# Fitting a nanobody to a nucleotidyltransferase domain

This site asks a binder to handle two kinds of chemistry at close quarters. Exposed leucines and aromatic rings offer surface to bury, but they lie beside acidic side chains that are costly to strip of water without a polar partner. The target is a nucleotidyltransferase domain-containing protein from Deinococci, possibly one domain of it, and the binder is a nanobody.

Target: MFNLERASEQAREHRVKRLELFGSAARGTPNPGDYDFLVEFEPLPPLEHGRMYLGLLDALEKLCDAKVDLLERTAIQNPYFLSAIEADRKVLYAA

Starting nanobody: QVQLVESGGSLVQPGGSLRLSCAASGRTYGIFHVGWFRQAPGKEREFVAAIDWIDGSTNYADSAKGRFTLSRDNTKNTVYLQMNSLKPDDTAVYYCAASRFGGSGELEFEFGYWGQGTQVTVSS

Every structure and binding outcome here comes from computation, and none has been measured. Numbering runs sequentially along each chain, without an antibody scheme.

In the starting model, the binder's CDR1 reaches the target's acidic D34, D36 and D69 through R27, and CDR2 lies against target A75 and Q77. CDR3 spans the helix bearing target L47 to L54 and the strand bearing D69 to E72. Each variant is compared with the incumbent, the best design so far. Changes always refer to binder residues.

## F109W

F109, in CDR3, rests on the target's helical L47 and L54. Tryptophan here is predicted to stabilize the complex, and the variant becomes the incumbent. W109 keeps both leucines and adds target G50, although binder Y29 loses touch with target L71. Glycine leaves an open patch on a helix, which the broader indole probably covers better.

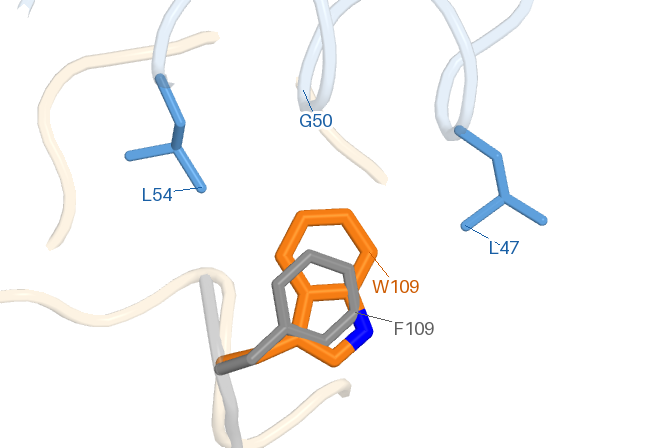
F109W beside target L47, G50 and L54, with the old side chain gray, the new one orange and target residues blue. Here and below, any dashes link polar atoms that lie close in one sampled model; the text goes by what most predictions agree on, which may be fewer bonds.

## I31V

I31, in CDR1, only grazes target A75. Shortening it to valine makes no appreciable predicted difference, so I31 stays. Valine brushes the same alanine, suggesting that the missing carbon does little at the interface.

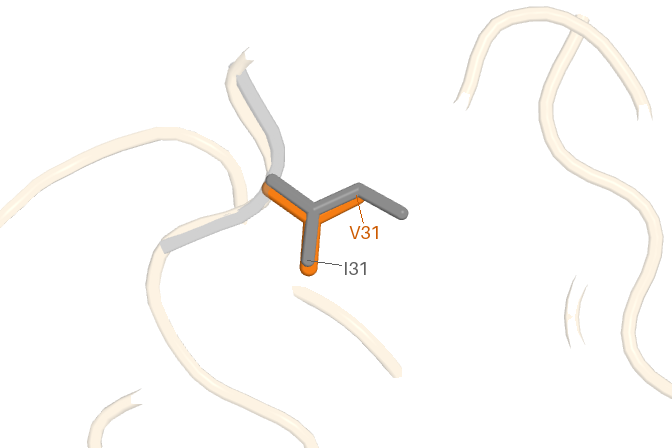
I31V, with no target residue near enough to draw.

## F101L

The ring of F101, in CDR3, lies against target G50, Y53 and L54. The leucine variant is a far poorer predicted binder and is dropped. It has no reliable placement on the target, so there are no new contacts to interpret. Hydrophobicity alone seems insufficient at this position.

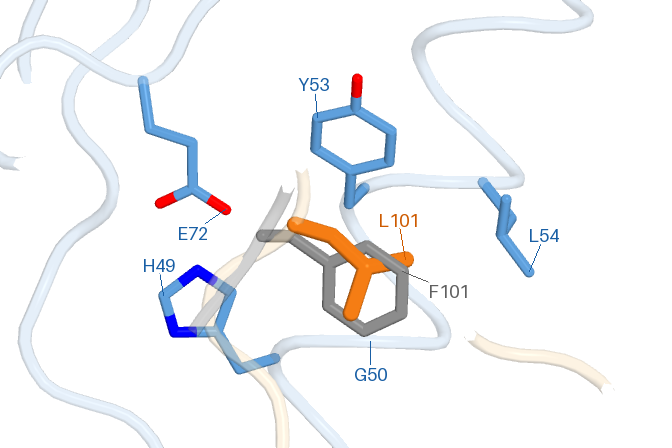
F101L with target H49, G50, Y53, L54 and E72.

## G102T

G102, next along CDR3, makes a backbone hydrogen bond to target E72. Threonine is expected to hurt badly, and glycine stays. The model cannot settle on a bound arrangement. A side chain may crowd the target here, or the loop may need backbone angles that only glycine adopts easily.

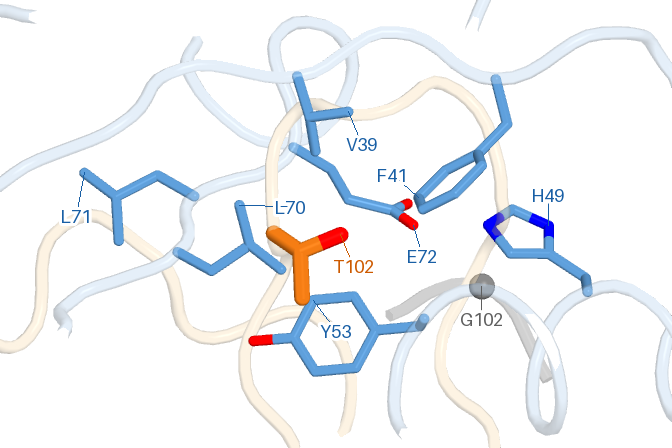
G102T laid onto the earlier design's pose, with target V39, F41, H49, Y53, L70, L71 and E72.

## G102L

Leucine, which branches farther from the backbone than threonine, now replaces the glycine bonded to target E72. This variant scores far below the incumbent and is discarded. Its docking is also uncertain, which suggests that the difficulty goes beyond threonine's hydroxyl or beta branch.

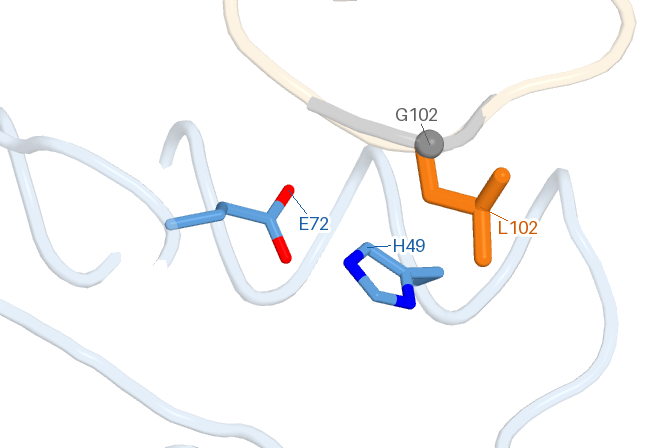
G102L with target H49 and E72.

## I54V

In CDR2, I54 sits on target A75 and hydrogen-bonds through its backbone to Q77. Valine gives a better predicted binder and is carried forward with W109. It retains the A75 contact, and binder Y29 regains target L71. The shorter side chain may let the loop seat more comfortably while preserving a beta-branched shape.

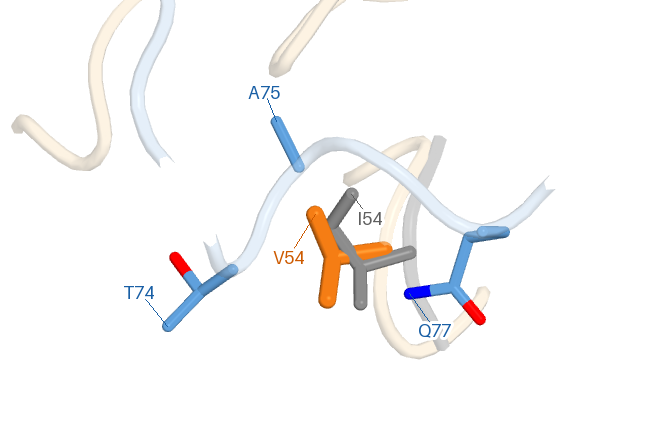
I54V with target T74, A75 and Q77.

## F101N

In this incumbent, F101 touches target G50, Y53, L54 and E72. Asparagine is expected to help, and it joins the design.

N101 packs only on Y53. Meanwhile binder W109 gains target R51, and binder R27 stops packing on target D69. A small polar residue may suit the neighborhood of E72 and give the tryptophan room against the helix. Since leucine fares so badly, merely shrinking the ring is unlikely to be the explanation.

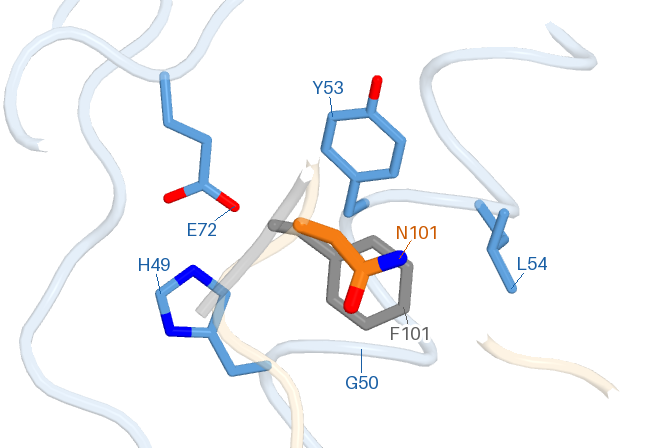
F101N with target H49, G50, Y53, L54 and E72.

## F32M

F32, in CDR1, covers target E72 and A75. With methionine the variant scores level with the incumbent, which keeps its phenylalanine. M32 reaches both residues, though binder V54 loses its backbone bond to target Q77. A flexible nonpolar chain apparently serves about as well as a ring.

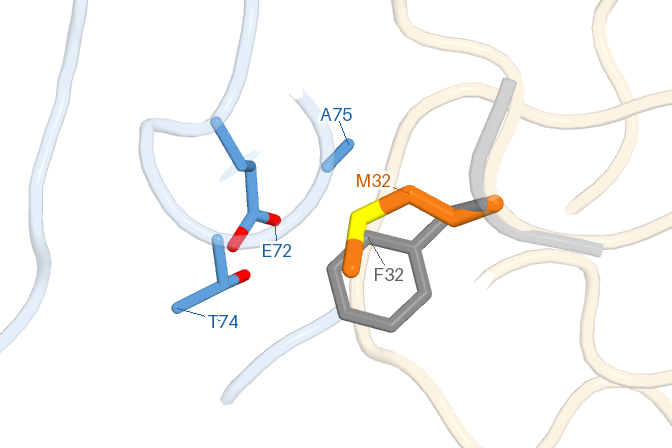
F32M with target E72, T74 and A75.

## G102L with V54 and N101

G102 still bonds to target E72, and leucine now replaces it in a design carrying V54 and N101. The change is predicted to destabilize the complex severely and is not kept.

This time the model is interpretable. L102 preserves the backbone bond and packs on target H49 and E72, but binder F32 loses E72 and binder V54 loses its bond to Q77. Accommodating the side chain seems to disturb the other two loops.

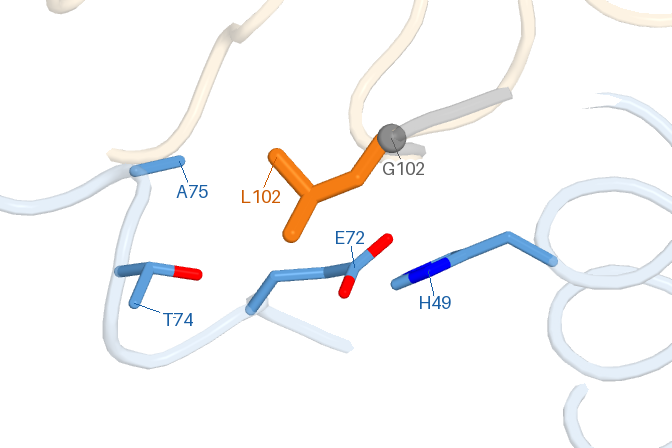
G102L with target H49, E72, T74 and A75.

## R100Y

R100, in CDR3, forms a salt bridge with target D69 and leans on L71. Tyrosine is expected neither to help nor to hurt, so arginine remains. Y100 keeps L71 but gives up the salt bridge, while binder R27 resumes packing on D69. The charge at 100 looks dispensable, perhaps because R27 already attends to that aspartate.

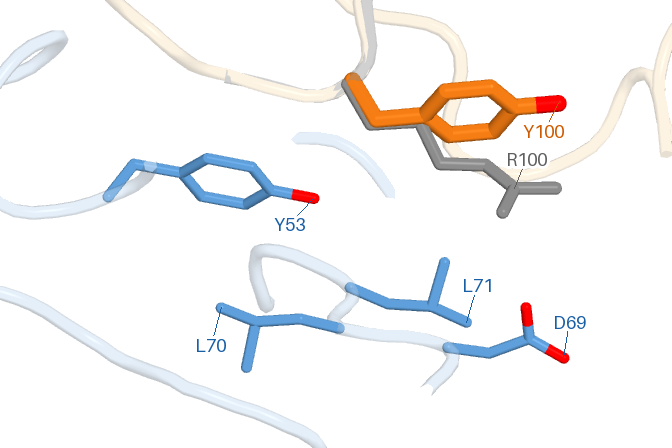
R100Y with target Y53, D69, L70 and L71.

## N101L

N101 packs against target Y53 alone. Leucine, similar in size but nonpolar, scores far below it and is rejected. L101 reaches G50, Y53 and L54, much as phenylalanine does, and binder W109 loses target R51. The extra contacts may come at the tryptophan's expense. That leucine also fares badly against phenylalanine suggests it fills this space less well than a flat ring.

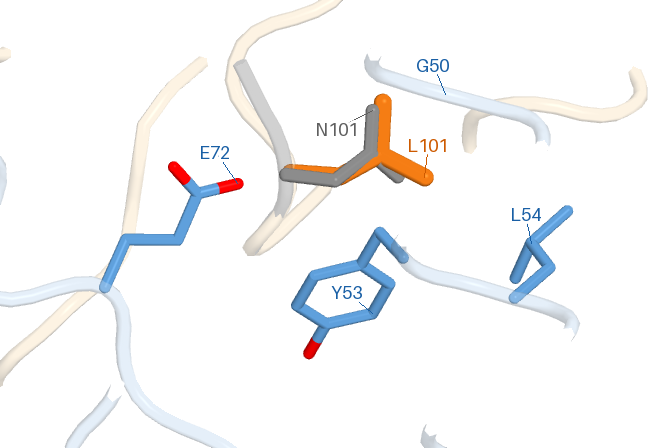
N101L with target G50, Y53, L54 and E72.

## N101S

Serine offers a smaller polar group where N101 meets target Y53. The predicted stability of the complex is essentially unchanged, and asparagine stays. S101 keeps Y53, although the bond from binder V54 to target Q77 and the bridge from binder R100 to target D69 both lapse. Small size and polarity together seem to matter more than the amide itself.

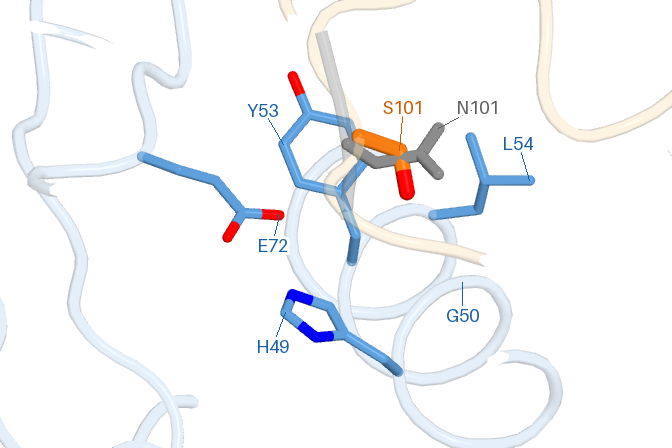
N101S with target H49, G50, Y53, L54 and E72.

## V54Y

V54 now nestles against target T74 and A75, with its backbone bonded to Q77. Tyrosine makes a poorer predicted binder, so valine is retained. Y54 packs on Q77 but loses the bond and both of valine's packing partners, and binder Y29 shifts from target L71 to N78. The ring is probably too large for valine's seat.

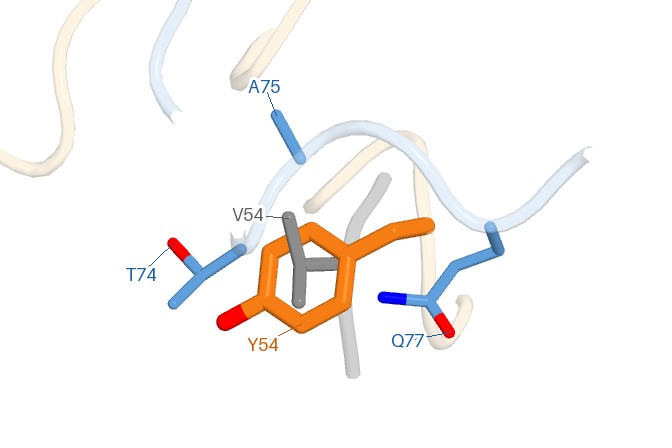
V54Y with target T74, A75 and Q77.

## G102F

Phenylalanine puts an aromatic ring on the position whose backbone bonds to target E72. The variant is a much poorer predicted binder and is set aside. No dependable pose emerges. With polar, aliphatic and aromatic replacements all faring alike, the loop probably depends on glycine's small size or backbone freedom.

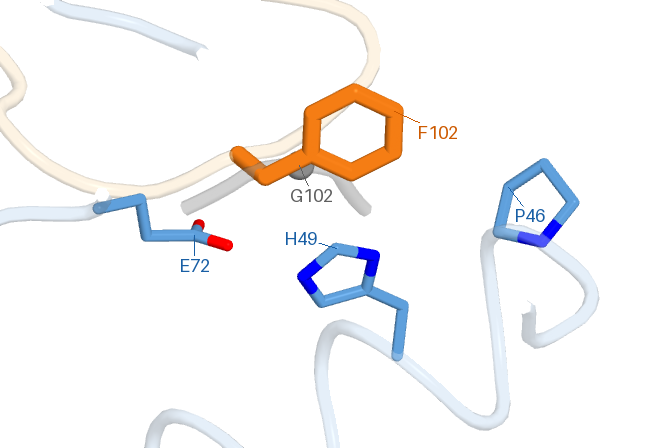
G102F with target P46, H49 and E72.

## V54L

Leucine adds one carbon to V54, the residue against target T74, A75 and Q77. It is expected to hurt, and the incumbent stands. L54 packs on all three, but the backbone hydrogen bond to Q77 is gone. The longer side chain may hold the main chain away from its partner.

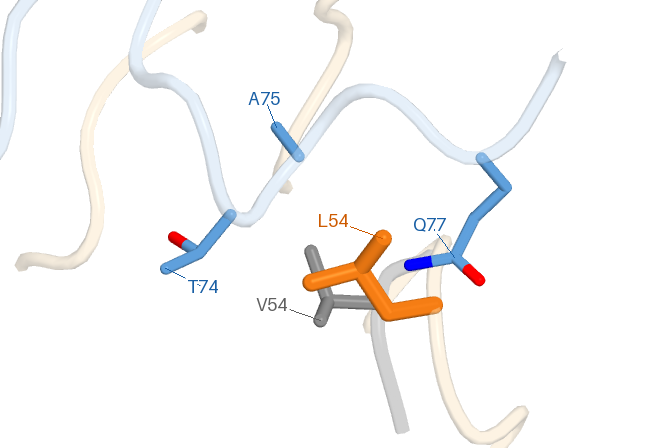
V54L with target T74, A75 and Q77.

## Y29N

Y29, in CDR1, lies on target L71 and F81. The asparagine variant scores above the incumbent and takes its place. N29 keeps F81 and relinquishes L71, with no new contact to explain the gain. The tyrosine's hold on L71 comes and goes between variants, so the ring may simply be an awkward fit.

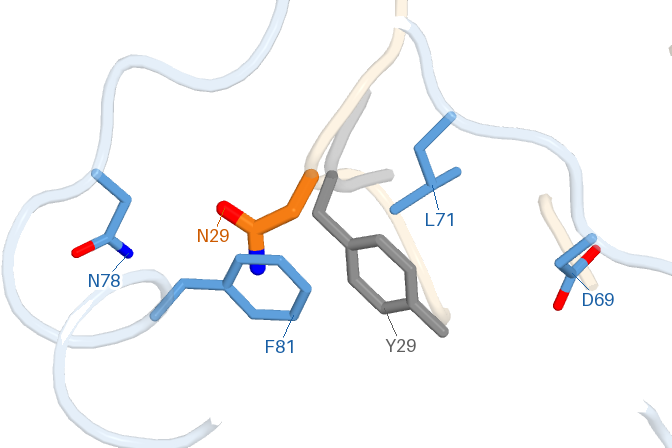
Y29N with target D69, L71, N78 and F81.

## G30T

G30, also in CDR1, makes only glancing contact with target A75 and I76. Threonine is predicted to destabilize the complex greatly, and glycine is kept. The variant has no convincing bound position. A beta-branched residue may distort the loop or collide with the nearby target surface.

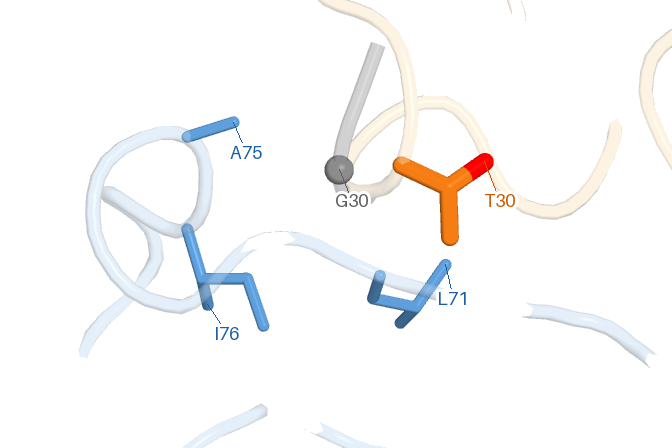
G30T laid onto the earlier design's pose, with target L71, A75 and I76.

## F111Y

F111, in CDR3, has no persistent contact with the target. Adding a hydroxyl to its ring is expected to hurt greatly, so phenylalanine remains. Y111 makes no lasting contact either, yet the nanobody shifts on the target. Direct contacts cannot explain this, though the ring may support the shape of CDR3 from within.

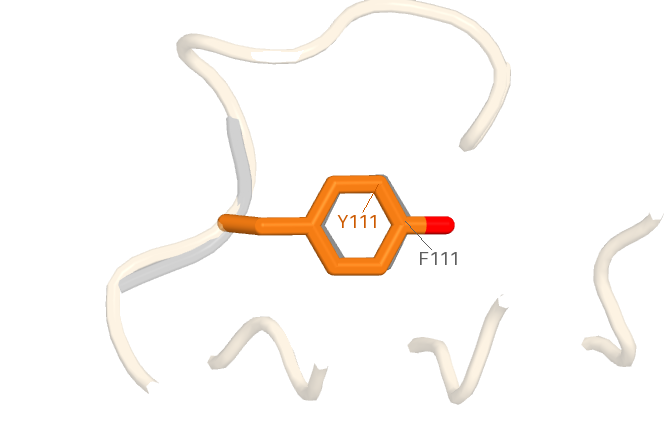
F111Y with the old binder laid onto the new pose and no target residue near enough to draw.

## V54L with N29

With N29 in place, V54 rests on target A75 and keeps its backbone bond to Q77. Leucine in this background scores far below the incumbent and is not adopted. L54 packs only on Q77, losing both A75 and the bond. This larger penalty again suggests that there is little spare room at this position.

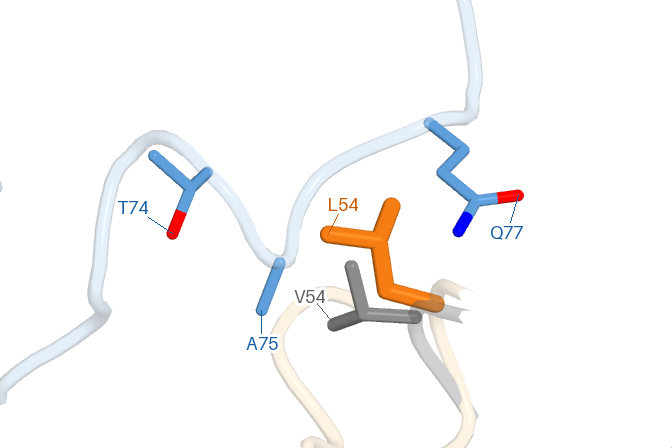
V54L with target T74, A75 and Q77.

## What the target wants

The best design is Y29N + I54V + F101N + F109W. It is a far better predicted binder than the start, and its interface is modelled with confidence.

Final nanobody: QVQLVESGGSLVQPGGSLRLSCAASGRTNGIFHVGWFRQAPGKEREFVAAIDWVDGSTNYADSAKGRFTLSRDNTKNTVYLQMNSLKPDDTAVYYCAASRNGGSGELEWEFGYWGQGTQVTVSS

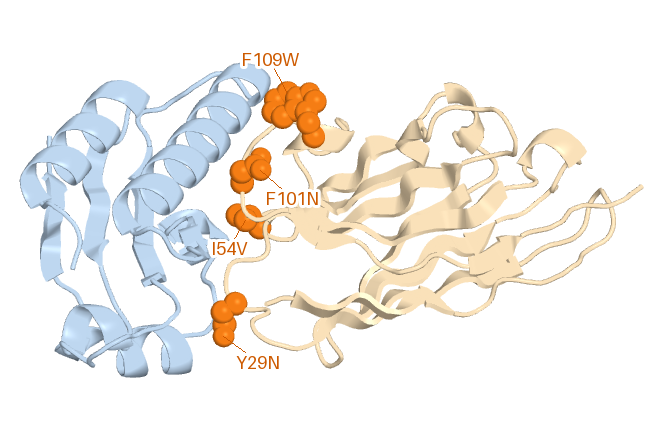
The final complex, with the target pale blue, the binder pale orange and side chains that differ from the start as orange spheres.

The predictions favor a broad aromatic at binder position 109, where tryptophan covers target L47, G50, R51 and L54. Beside it, position 101 does best with a small polar residue, asparagine or serine, against target Y53. Glycine at 102 bonds through its backbone to target E72, and compact valine at 54 rests on target A75 with its backbone bonded to Q77.

In CDR1, asparagine is favored over tyrosine at 29, beside target F81, and either phenylalanine or methionine at 32 covers target E72 and A75. Binder R27 pairs with target D36 and D69, though no variant tests it. Binder R100 ends up packing on target Y53 and L71 without a salt bridge, and tyrosine is tolerated there.

The models argue against replacing glycine at 102, threonine at 30, leucine at 101, leucine or tyrosine at 54, and tyrosine at 111. Overall, they favor bulk over the target's leucine-bearing helix and small side chains where the loops approach it closely, even when a larger residue would touch more of the surface.